Designing a minibinder against a Planctomycetota polymer-forming cytoskeletal protein

The site on this polymer-forming cytoskeletal protein from Planctomycetota poses a mixed chemical problem: its strands offer backbone hydrogen bonds, but their side chains intermingle hydrophobic and charged groups. A binder must accommodate both.

Target sequence: MGHPNEEFSTTIGPDAVFKGELRFEKGVKLLGRLEGEIASEGNLLIGEGAKLIGNAKVGAIRLDGEVKGNLEAASKVQLSASARLEGDLQTARLEVAEGAVLVGRCTIGVNGKAPVTGGSKPSTSVPHQTPPVSAKTKVEQVQSK

Starting binder, 78 residues: GPSHDSSPIELTPRIKRIKDKNGNDKIEVTLRLADGKTVTATLTRGNDKPSFRFKDGNVTLYAWYDKKGTFVLEAERN

All structures and binding effects here are computational predictions, and none was measured. Each trial modifies the reference, the best design so far. Replaced residues belong to the binder, and the partners they contact belong to the target.

Trial 1. Binder Glu76, on strand 6, grazes target Val110. Glutamine in place of Glu76 would impair recognition of the target. True? Result: Not true; predicted recognition stays steady, and the reference stands. The pose shifts, but glutamine also just grazes Val110, suggesting that the charge matters little.

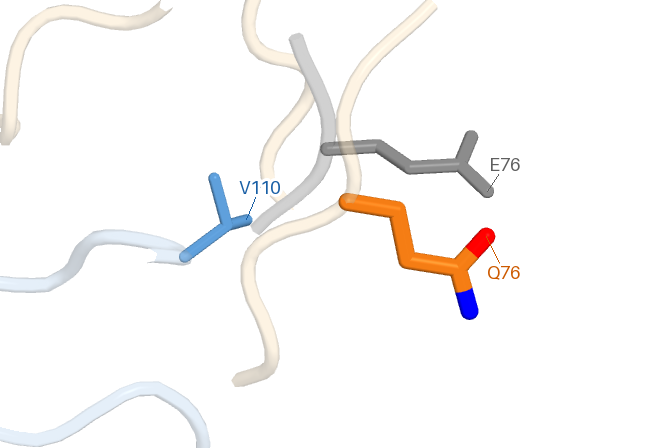
Glutamine in place of Glu76 near Val110, with the old side chain gray, the new one orange and target residues blue. In every panel, a dashed line is a polar contact in that particular model; a bond that most other predictions lack is treated as absent in the text.

Trial 2. Pro8, on strand 1, rests against target Thr107. Imagine serine in its place. How would affinity compare? Result: Predicted affinity is higher, and this becomes the reference. Ser8 only brushes Thr107, Ile108 and Gly109, but neighboring binder Ser7 gains a backbone hydrogen bond with Val110. Removing proline's constraining ring probably lets the strand pairing extend.

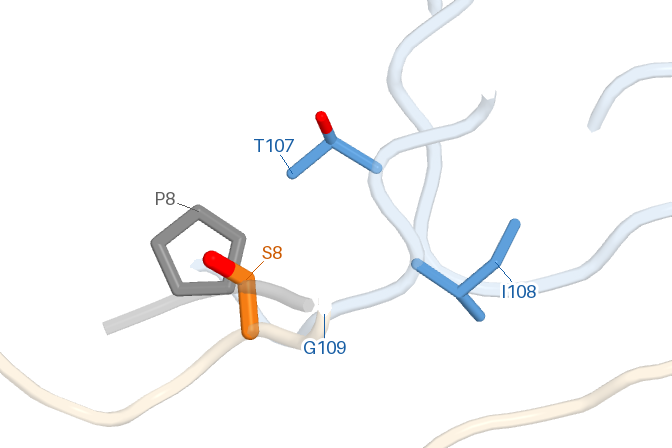
Serine in place of Pro8, with target Thr107, Ile108 and Gly109.

Trial 3. Loop residue Asn58 has no lasting target contact. If glutamine in its place were the only difference, would binding remain the same? Result: Yes, predicted binding is about the same, so the reference stays. The longer amide finds no steady partner either.

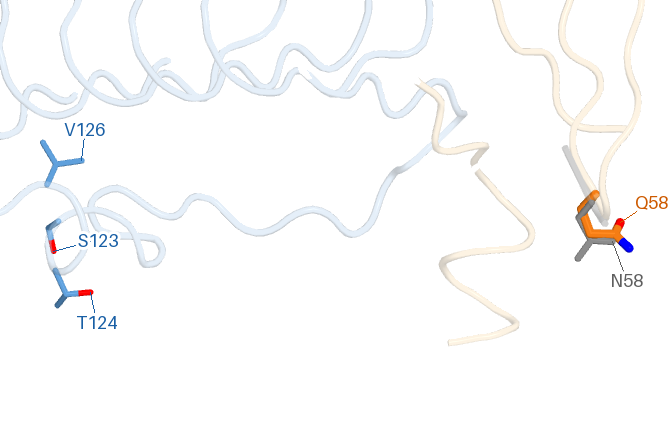
Glutamine in place of Asn58, with target Ser123, Thr124 and Val126.

Trial 4. Leu11, on strand 1, shares a backbone hydrogen bond with target Cys106. Isoleucine in its place would impair recognition. True? Result: Not true; predicted recognition holds steady, and leucine stays. Ile11 keeps the bond and packs against Cys106, but rearranging a side chain of the same size apparently adds little.

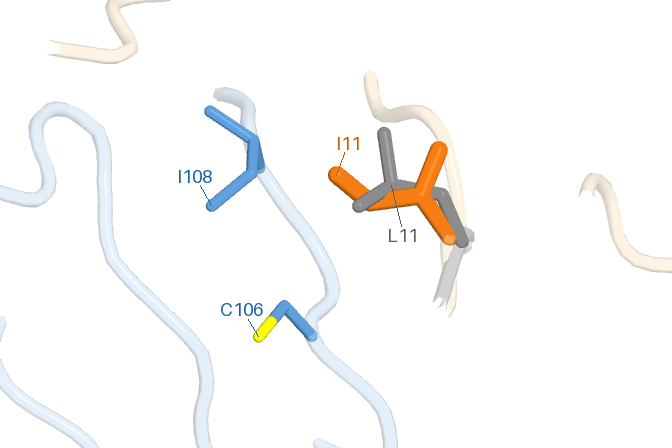
Isoleucine in place of Leu11, with target Cys106 and Ile108.

Trial 5. Imagine instead phenylalanine in place of Leu11, the backbone partner of Cys106. How would affinity compare? Result: Predicted affinity is higher, giving a new reference. Phe11 preserves the bond and packs against both Cys106 and Ile108, while binder Leu73 moves its packing from Ile108 to Leu94. The larger nonpolar ring probably fills this hydrophobic patch better than either aliphatic side chain.

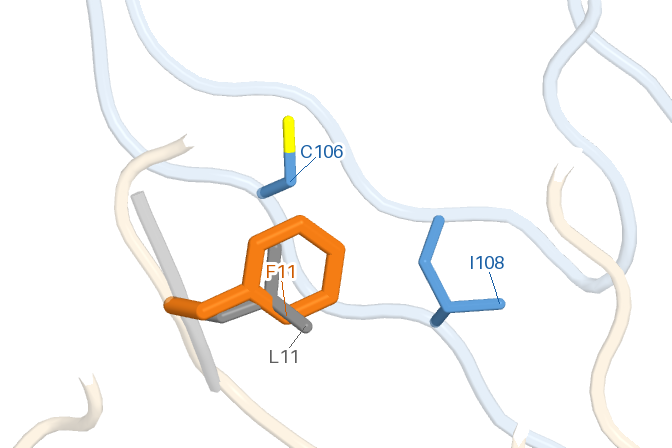
Phenylalanine in place of Leu11, with target Cys106 and Ile108.

Trial 6. Phe11 bonds to the Cys106 backbone and covers Cys106 and Ile108. With histidine in its place, would binding remain the same? Result: No, predicted binding falls sharply, and phenylalanine stays. His11 merely skims Gly104, Arg105 and Cys106. Its backbone bond disappears, as do those from binder Ser7 to Val110 and Ile9 to Ile108. A polar ring seems poorly suited to this patch, loosening the pairing along the strand.

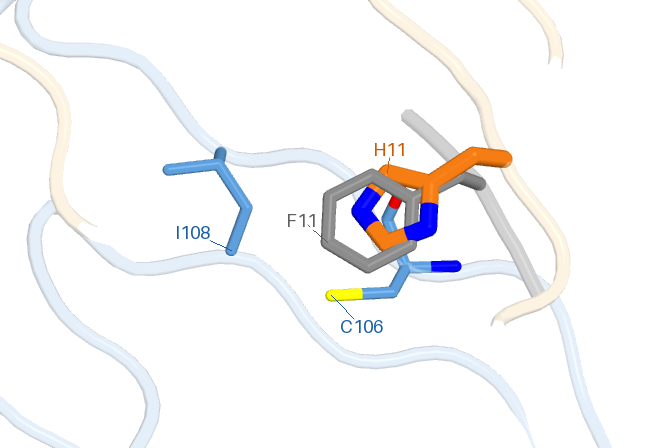
Histidine in place of Phe11, with target Cys106 and Ile108.

Trial 7. Arg32, on strand 2, has no steady target partner. Tryptophan in its place would impair recognition. True? Result: Not true; predicted recognition is about level, and the reference stands. Tryptophan makes no lasting contact either, so its hydrophobic surface appears to go unused.

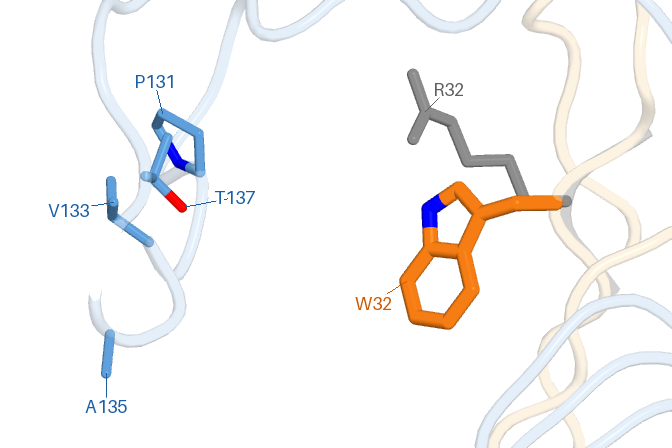
Tryptophan in place of Arg32, with target Pro131, Val133, Ala135 and Thr137.

Trial 8. Ile9 pairs with the Ile108 backbone, Ala75 pairs with Ala92 and packs against Ile108 and Gly109, and Arg77 grazes Val110. Imagine glycine in place of Ile9, proline in place of Ala75 and tryptophan in place of Arg77. How would affinity compare? Result: Predicted affinity is far lower, and the reference stays. No reliable pose emerges, so new contacts cannot be read. Flexible glycine and proline, which lacks a backbone NH, could each disturb a strand, but no replacement can be singled out.

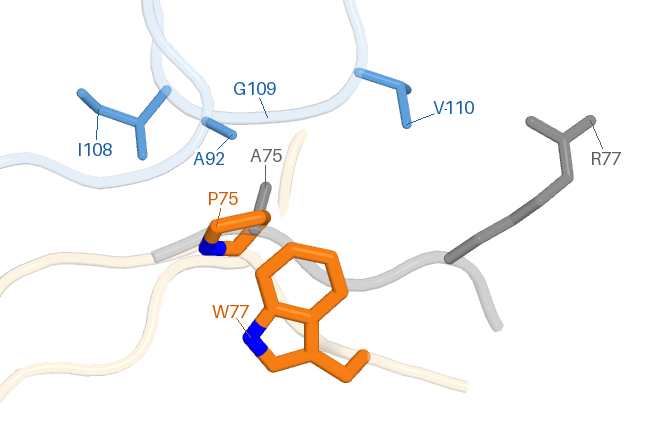
Proline in place of Ala75 and tryptophan in place of Arg77, with target Ala92, Ile108, Gly109 and Val110.

Trial 9. Ala75, on strand 6, contacts Ala92, Ile108 and Gly109. With only valine in its place, would binding remain the same? Result: No, predicted binding decreases, so alanine stays. Val75 still packs against Ile108 and Gly109 but loses the backbone bond to Ala92. Its branched side chain may be too bulky for the space.

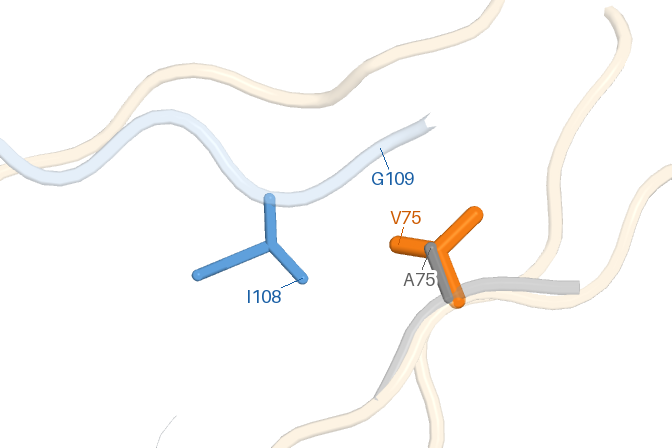
Valine in place of Ala75, with target Ile108 and Gly109.

Trial 10. Phe11 covers Cys106 and Ile108, Thr12 brushes Gly104 and Arg105, and Pro13 rests on Cys106. Leucine in place of Phe11, with isoleucine in place of both Thr12 and Pro13, would impair recognition. True? Result: True, predicted recognition is impaired, and the reference stands. Ile12 packs against Arg105 and Ile13 against Cys106, while Leu11 retains only its backbone bond. Given trial 5, losing the ring probably contributes, though the other replacements may too.

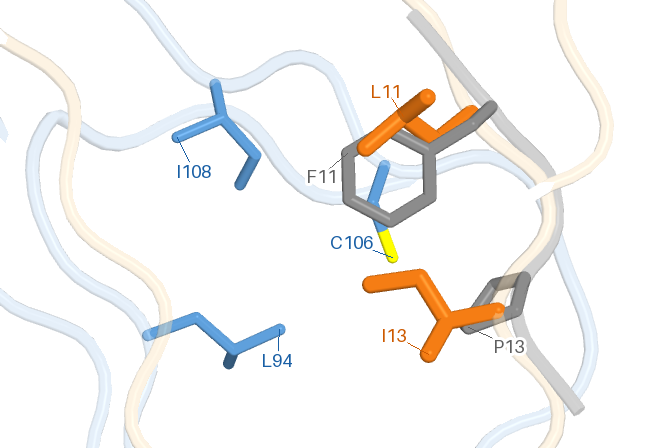
Leucine in place of Phe11 and isoleucine in place of Pro13, with target Leu94, Cys106 and Ile108.

Trial 11. Loop residue Ala34 makes no steady target contact. Imagine lysine in its place. How would affinity compare? Result: Predicted affinity is comparable, and the reference stays. The added charge seems too distant to find a partner.

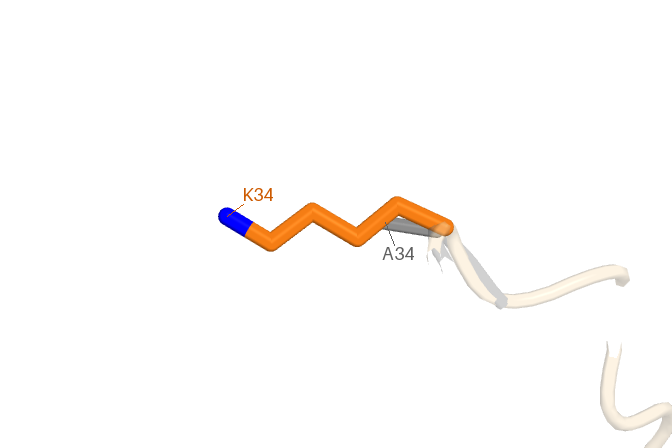
Lysine in place of Ala34, with no target residue close enough to draw.

Trial 12. Ser7 pairs with the Val110 backbone, Thr70 lies against Glu95 and Val96, and Phe71 both pairs with and packs against Val96. With aspartate in place of Ser7, arginine in place of Thr70 and leucine in place of Phe71, would binding remain the same? Result: No, predicted binding increases, and all three enter the reference. Asp7 keeps its bond and adds packing against Val110, which binder Val59 now also touches. Arg70 forms a salt bridge with Glu95 and packs against Ala97, while Leu71 keeps only the backbone bond. Charge pairing and closer coverage of Val110 are plausible reasons, but their shares cannot be separated.

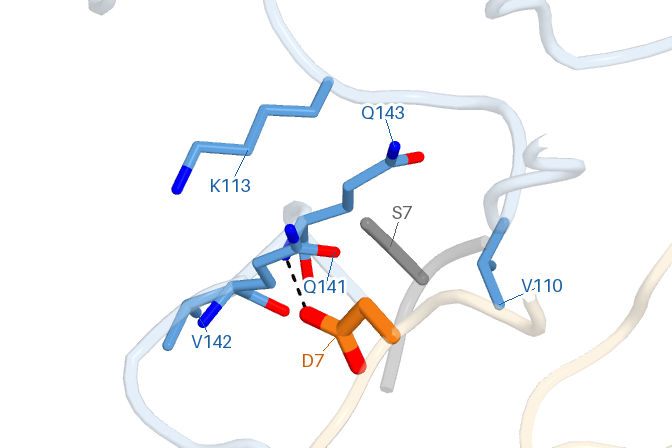
Aspartate in place of Ser7, with target Val110, Lys113, Gln141, Val142 and Gln143.

Trial 13. Asp7 holds Val110, Ser8 brushes Thr107 through Gly109, and Arg70 contacts Glu95 and Ala97. Tyrosine in place of Asp7, glutamine in place of Ser8 and threonine in place of Arg70 would impair recognition. True? Result: True, predicted recognition is severely impaired, and the reference stands. Tyr7 loses the backbone bond to Val110, and Thr70 touches Glu95 without a salt bridge. Gln8 hydrogen-bonds to Gln90 and packs against Thr107 and Gly109, and binder Ala75 regains its bond to Ala92. The losses apparently outweigh these gains, though no single replacement can be blamed.

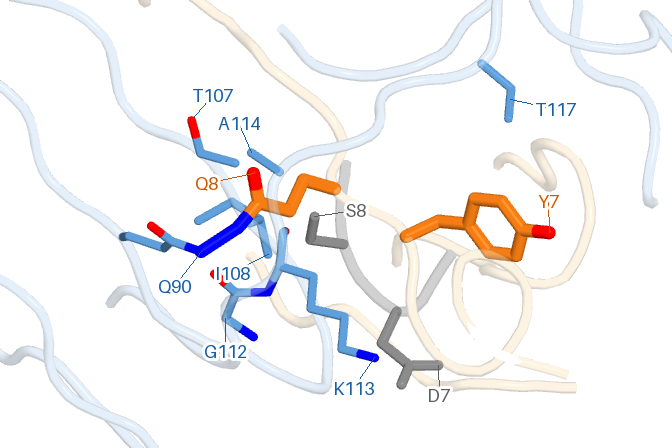
Tyrosine in place of Asp7 and glutamine in place of Ser8, with target residues including Gln90, Thr107 and Ile108.

Trial 14. Ser3, near the binder's N-terminus, has no lasting target contact. Imagine proline in its place. How would affinity compare? Result: Predicted affinity is roughly unchanged, and serine stays. Proline also remains unengaged, so stiffening this loop seems unimportant.

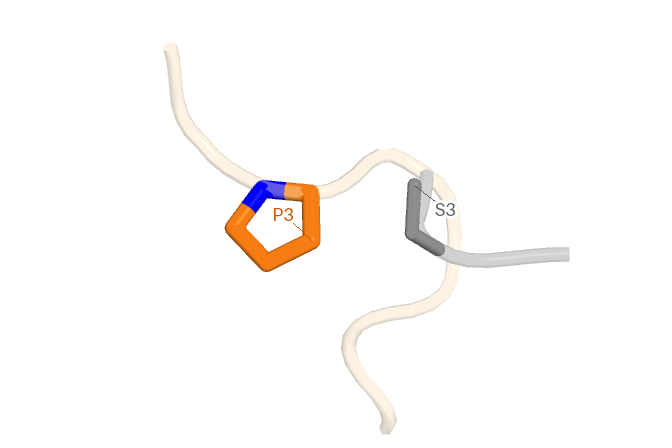
Proline in place of Ser3, with no target residue within drawing range.

Trial 15. Pro13, on strand 1, packs against target Cys106. With valine in its place, would binding remain the same? Result: No, predicted binding decreases, and proline stays. Val13 packs against Leu102 instead, and binder Gly69 gains a backbone bond with Glu98. These contacts do not clearly explain the decline; proline may hold a useful backbone shape here.

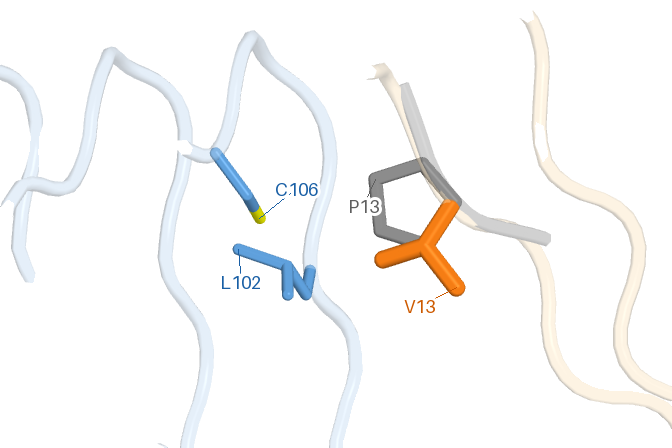
Valine in place of Pro13, with target Leu102 and Cys106.

Trial 16. Loop residue His4 has no steady target partner. Proline in its place would impair recognition. True? Result: Not true; predicted recognition stays steady, and the reference stands. Pro4 likewise makes no lasting contact, which probably explains the tolerance.

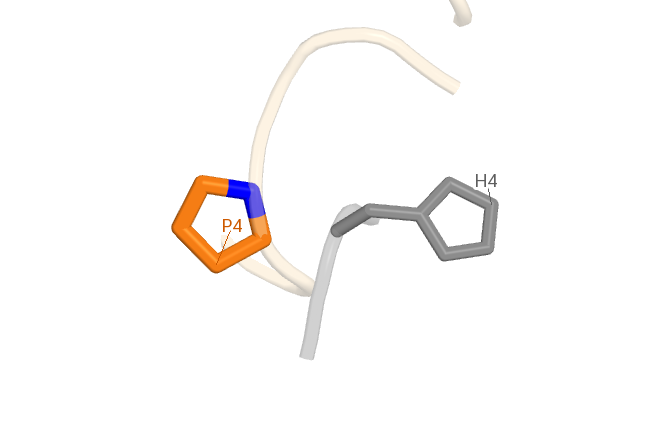
Proline in place of His4, with no target residue near enough to show.

Trial 17. Glu10, on strand 1, forms a salt bridge with target Arg105. Imagine glutamine in its place. How would affinity compare? Result: Predicted affinity is comparable, and glutamate stays. Gln10 packs against Arg105 and hydrogen-bonds to Thr107, which may compensate for the lost charge pair.

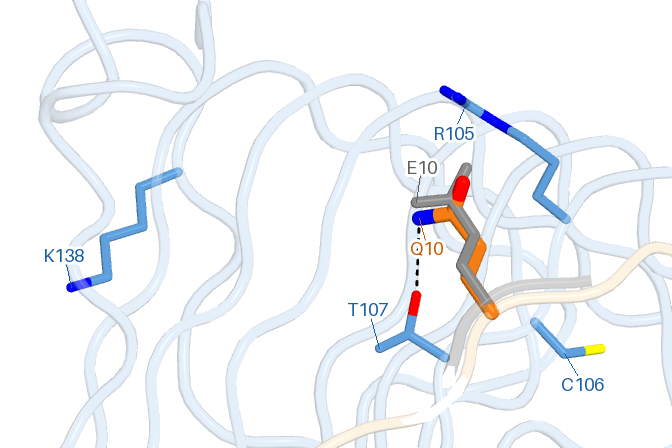
Glutamine in place of Glu10, with target Arg105, Cys106, Thr107 and Lys138.

The best design comes from trial 12 and carries Asp7, Ser8, Phe11, Arg70 and Leu71. It is predicted to bind far better than the start, with a confidently modelled interface.

Final sequence: GPSHDSDSIEFTPRIKRIKDKNGNDKIEVTLRLADGKTVTATLTRGNDKPSFRFKDGNVTLYAWYDKKGRLVLEAERN

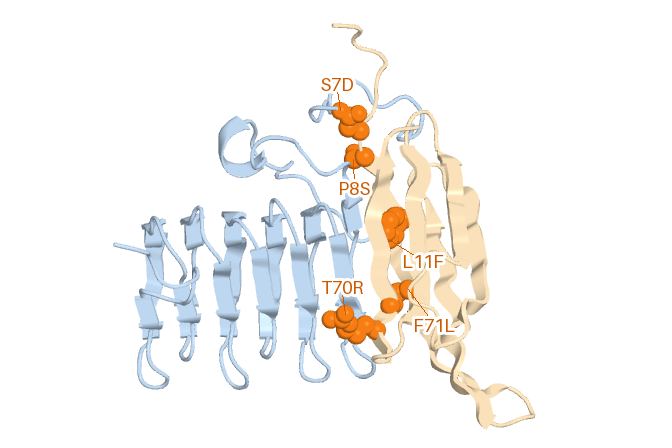
The final complex, with the target pale blue, the binder pale orange and side chains that differ from the start as orange spheres.

The predictions favor a binder that pairs with two stretches of target backbone. Binder positions 7, 9 and 11 bond to Val110, Ile108 and Cys106, while 71 and 73 bond to Val96 and Leu94. Among side chains, they favor a large nonpolar ring at 11, serine over proline at 8, proline over valine at 13 and small alanine at 75. Binder Ile15, Leu61 and Leu73 add hydrophobic packing, though these were not varied.

Among polar contacts, either glutamate or glutamine serves at 10, and the untested Glu74 pairs with target Arg93. Asp7, Arg70 and Leu71 are supported only as a group. The predictions argue against histidine at 11, valine at 75 and combinations that disrupt strand pairing, and they show little gain from replacing residues that never steadily reach the target.